User: My target is a Desulfobacterales protein containing a putative pyridoxamine 5'-phosphate oxidase domain, and my design is a 64-residue minibinder.

Target sequence: MAVIPDIALDILAEPKSVKMVGTVNNEGVPNVVIISTISVLTPEKIAFADICLGKTKANLKQNGKLTITVIGSEKKAYQIKCKFIHFDKKTPIFGLWHEPIYQKTMMRLKAVAIANVIEVTEAGLDL

Starting design: MSDKELIEIMKKIAVQFALERANYLSGGLLKPGSKEAKEIEKEVEKFVEKNSKKDIKQYRYFNS

How does the design sit on the target?

Reply: All structures and binding changes here are computed predictions, not experimental observations. The binder's first helix lays L6, I9, M10 and I13 across target strands bearing V18, M20, V32, I34 and I71, while its A14 and A18 rest against target P30. From the second helix, D55 and Y59 meet target I34, and F62 reaches target T105.

User: The first round is D55T. Describe its predicted binding consequence.

Reply: Improvement. Like aspartate, this helix 2 threonine lies against target V33 and hydrogen-bonds to the backbone of target I34. It may suit those nonpolar neighbours by making the bond without a charge, though contacts also shift at binder L6 and F62. This variant becomes the current lead.

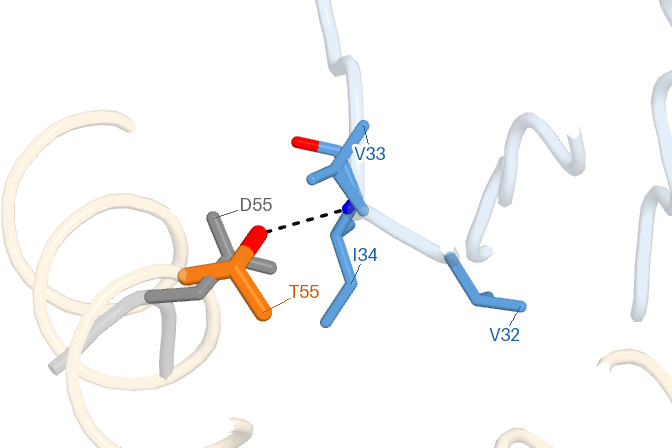
D55T beside target V32, V33 and I34, with the old side chain gray, the new one orange and target residues blue. Dashes in these pictures mark polar contacts in a single prediction; the description keeps to bonds found in a majority of the models.

User: Good or bad for binding: K12W?

Reply: Neither, by prediction. In helix 1, lysine's hydrogen bond to the backbone of target D126 gives way to tryptophan packing against target Q79 and A123. The trade seems even, and lysine stays.

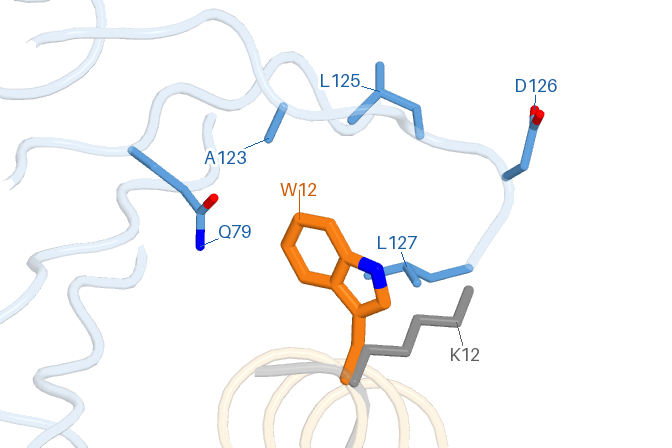
K12W with target Q79, A123 and D126.

User: What is your best estimate: does I56G strengthen, weaken or preserve binding?

Reply: It weakens it greatly, by this estimate. Isoleucine only grazes target I34, yet the glycine variant cannot be placed reliably on the target. Flexible glycine may destabilize helix 2 or leave a gap in the binder's own packing.

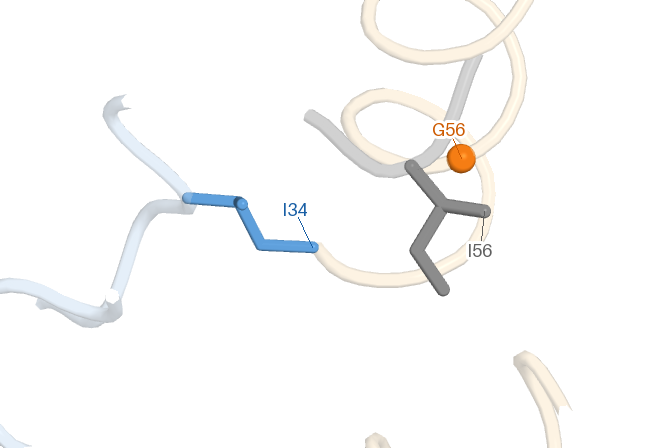
I56G laid onto the earlier design's pose, near target I34.

User: Predict the direction in which F62R shifts affinity.

Reply: Downward; predicted affinity drops. The helix 2 phenylalanine nestles against target S36, T37, K104 and T105, with a backbone hydrogen bond to K104. Arginine merely skims the area, and binder N63 loses its bond to target S36. This patch probably prefers a nonpolar side chain.

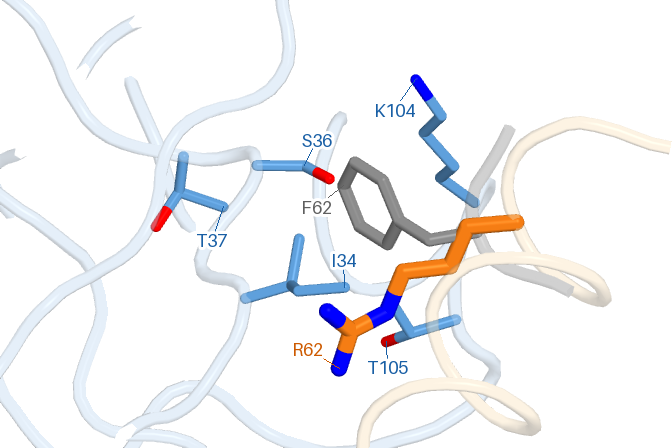
F62R among target S36, T37, K104 and T105.

User: What binding consequence is expected from E5R?

Reply: None. In the current lead, this helix 1 glutamate only brushes target K75, and arginine is equally loose against target D126 and L127. Such light contact may explain why reversing the charge matters little. Glutamate stays.

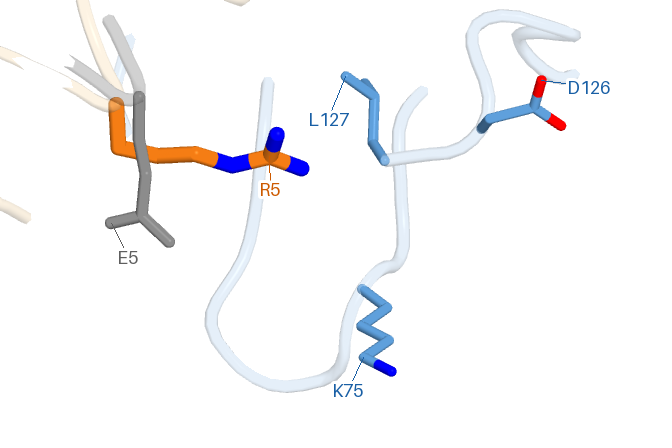
E5R with target K75, D126 and L127.

User: Is L25V good or bad for binding?

Reply: Neither good nor bad, as modelled. Neither side chain keeps a consistent contact with the target from this helix 1 position, so the current lead is unchanged.

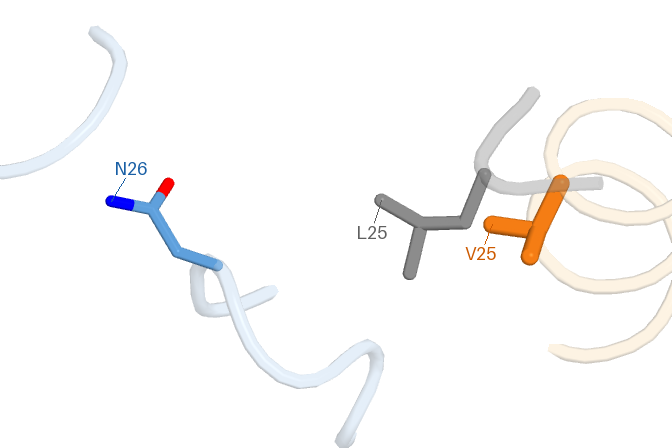
L25V with target N26.

User: Would you estimate that Y59E strengthens, weakens or preserves binding?

Reply: It weakens it sharply, by this estimate. Glutamate keeps tyrosine's contact with target I34 and adds a hydrogen bond to target S36, but its helix 2 neighbour T55 loses the bond to the target backbone. A charge beside nonpolar I34 may cost more than the new bond returns.

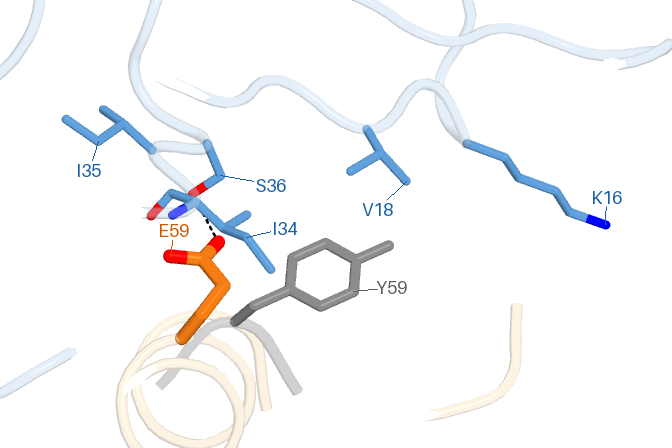
Y59E near target V18, I34 and S36.

User: Which way should K12E shift affinity?

Reply: Neither way; predicted affinity is about the same. Glutamate retains the hydrogen bond to the backbone of target D126 and leans against target L125. Lysine stays, though position 12 seems indifferent to charge.

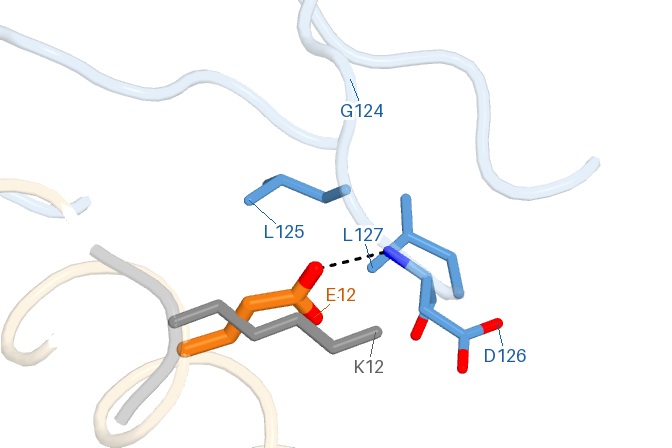
K12E alongside target G124, L125, D126 and L127.

User: Briefly describe the binding consequence of A14F.

Reply: A steep predicted decline. The helix 1 alanine sits directly against target P30, and with phenylalanine no dependable bound arrangement emerges. A space that fits a methyl group probably cannot hold a ring.

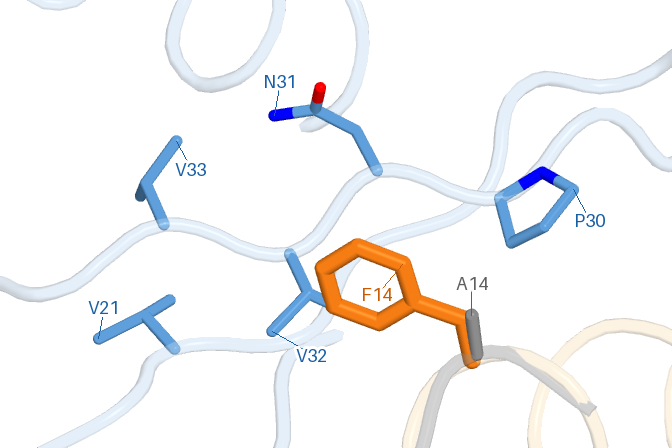
A14F laid onto the earlier design's pose, by target P30, N31 and V32.

User: Good or bad for binding: M10Y?

Reply: Very bad, by prediction. Methionine reaches from helix 1 to target M20 and V32. With tyrosine the binder docks differently, the new residue meeting target L41 and L96 and hydrogen-bonding to W97. The rigid ring may not fit the original site.

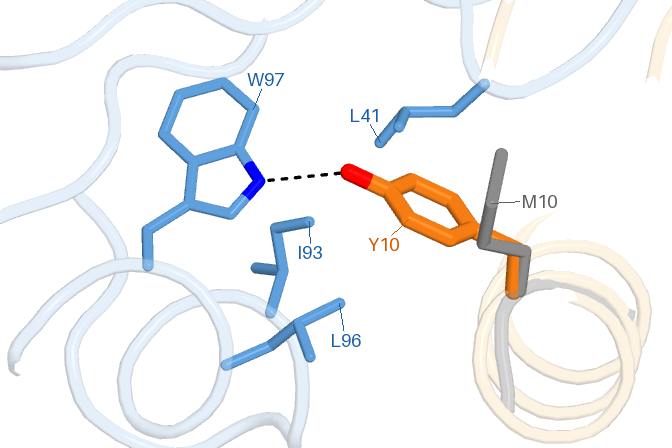
M10Y with target L41, L96 and W97, the old binder laid onto the new pose.

User: Could you estimate whether F47M strengthens, weakens or preserves binding?

Reply: It strengthens it, by this estimate. The helix 2 phenylalanine hardly reaches target P30 and K55, whereas methionine settles against P30, perhaps because a flexible chain adapts better to the proline ring. F47M joins D55T in the current lead.

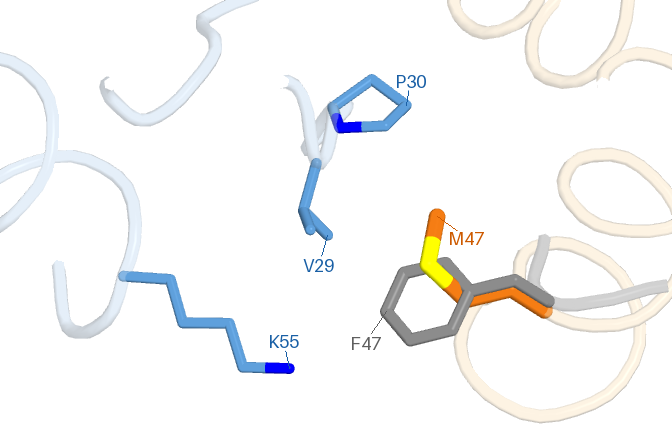
F47M near target V29, P30 and K55.

User: Predict how A14L shifts affinity.

Reply: Far downward, in the prediction. Leucine keeps alanine's contact with target P30 and adds N31 and V32, but binder A18 loses touch with P30. As with phenylalanine, bulk here probably prevents helix 1 from lying close.

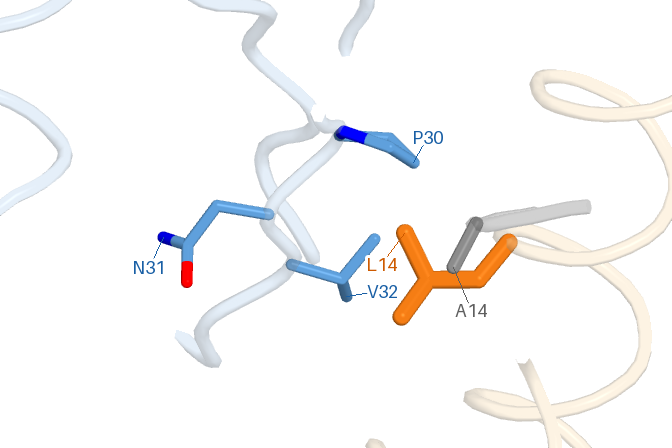
A14L against target P30, N31 and V32.

User: Give a verdict on the predicted binding consequence of Q58L.

Reply: None. The helix 2 glutamine has no regular target partner, and leucine just grazes target C52, while binder F62 loses packing against target T37 and K104. The mutation is not kept.

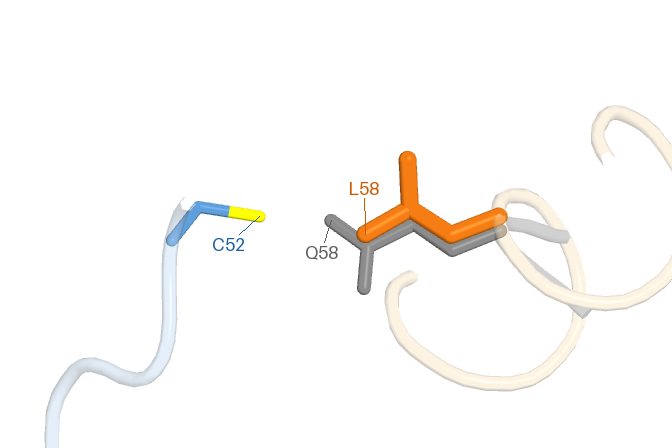
Q58L with target C52.

User: Is F62L good or bad for binding?

Reply: Neither, as computed. Leucine gives up target S36 and T37 but retains packing against T105 and the backbone hydrogen bond to K104. Taken with arginine's result, this suggests that nonpolar character matters more than aromaticity. Phenylalanine stays.

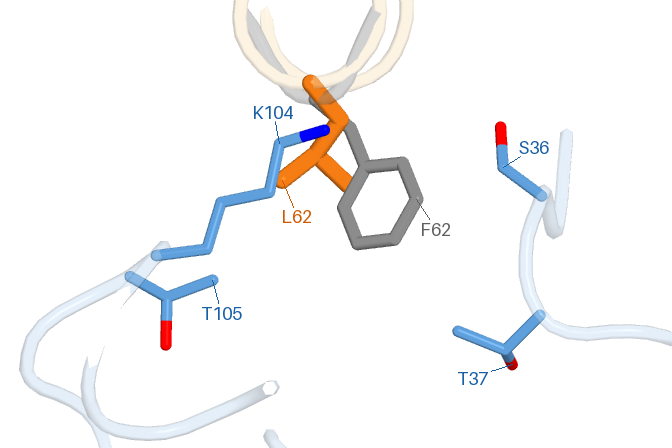
F62L with target S36, T37, K104 and T105.

User: By your best estimate, does F17L strengthen, weaken or preserve binding?

Reply: It strengthens it, by this estimate. Phenylalanine touches target G22 and T67, while leucine touches G22 and T23, and binder E20 gains a salt bridge to target K81. A smaller side chain may let helix 1 seat better. The current lead is now D55T+F47M+F17L.

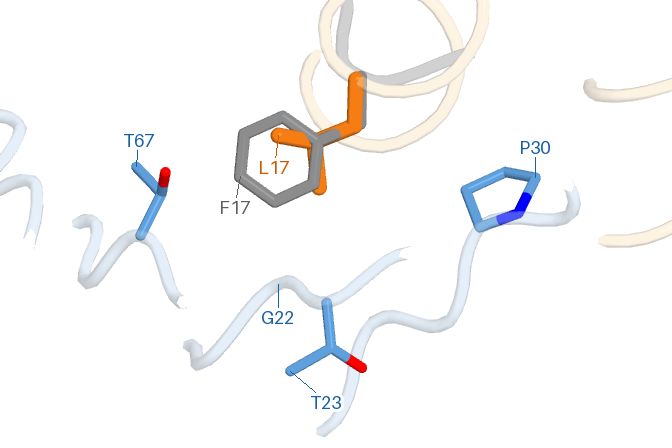
F17L among target G22, T23, P30 and T67.

User: In which direction should M10K move affinity?

Reply: Downward; predicted affinity falls steeply. Lysine still meets target M20 and V32 and adds I34, but it probably buries a charge among them. Binder M1 and T55 also lose packing contacts, and binder E5 loses the salt bridge it makes to target K75 in the current lead.

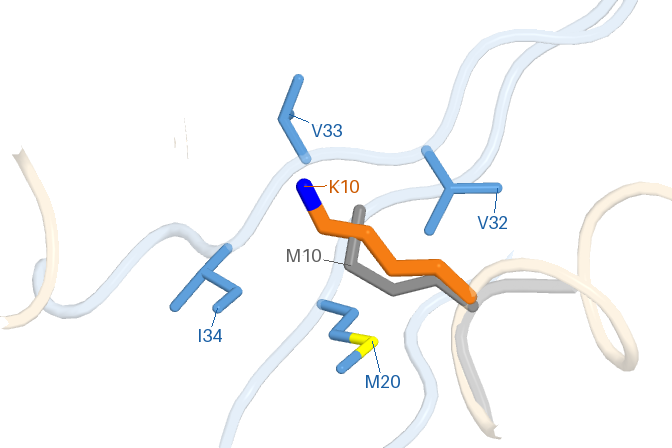
M10K with target M20, V32, V33 and I34.

User: Describe the expected binding consequence of L17T.

Reply: None. Threonine exchanges leucine's contacts with target G22 and T23 for V24 and P30. Both residues are smaller than phenylalanine, consistent with a preference for modest size here. Leucine stays.

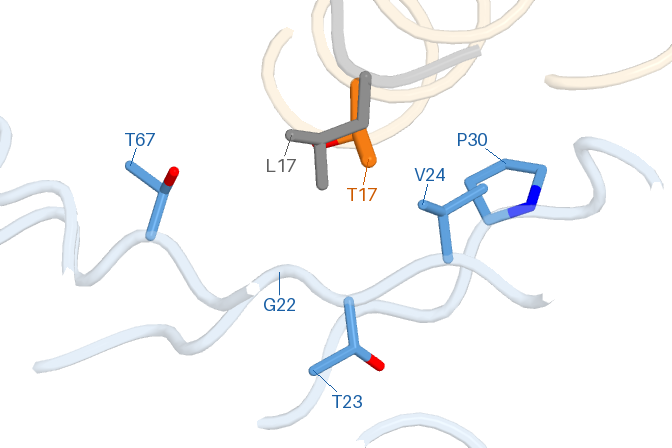
L17T near target G22, T23, V24 and P30.

User: Good or bad for binding: N63E?

Reply: Neither, by prediction. The helix 2 asparagine hydrogen-bonds to target S36, while glutamate finds no lasting partner. That bond appears dispensable, and the current lead stands.

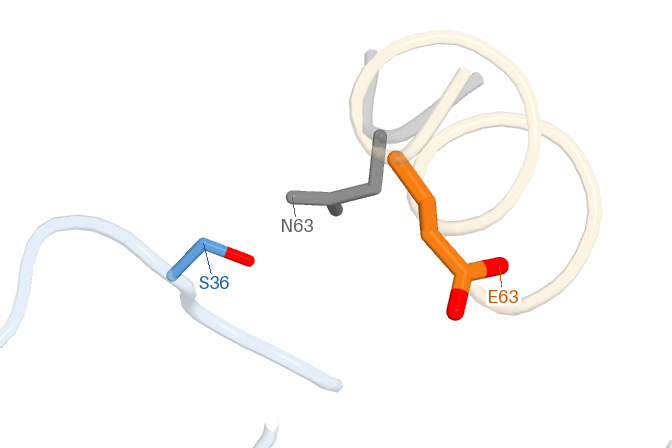
N63E with target S36.

User: Which design comes out best overall?

Reply: D55T+F47M+F17L, which is predicted to bind far better than the starting design, with a confidently modelled interface.

Final sequence: MSDKELIEIMKKIAVQLALERANYLSGGLLKPGSKEAKEIEKEVEKMVEKNSKKTIKQYRYFNS

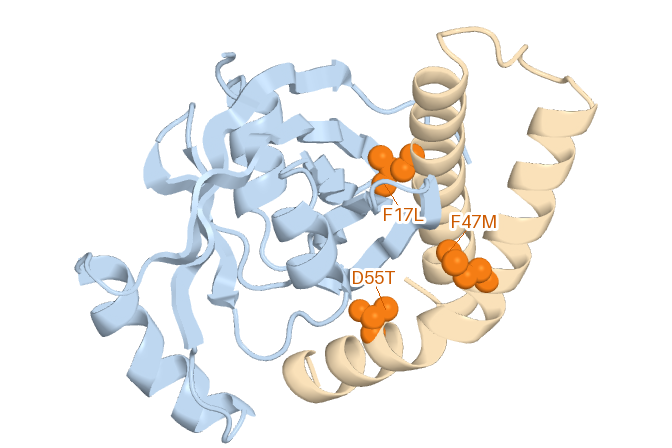
The final complex, with the target pale blue, the binder pale orange and the D55T+F47M+F17L side chains as orange spheres.

User: What does this target want from a binder?

Reply: The predictions favor a nonpolar helix face, formed by binder L6, I9, M10 and I13, over the target strands around M20 and V32. Near target P30 they favor tiny alanine at binder position 14 and flexible methionine at 47, with modestly sized leucine or threonine at 17. Around target I34, they favor keeping binder I56 and Y59, with uncharged T55 bonding to the target backbone. Binder position 62 suits phenylalanine or leucine against target T105.

Binder positions 5, 12, 25, 58 and 63 tolerate the mutations tried, without predicted gain. The predictions argue against bulk at 14, tyrosine or lysine at 10, glycine at 56, glutamate at 59 and arginine at 62, even where the replacement makes new contacts.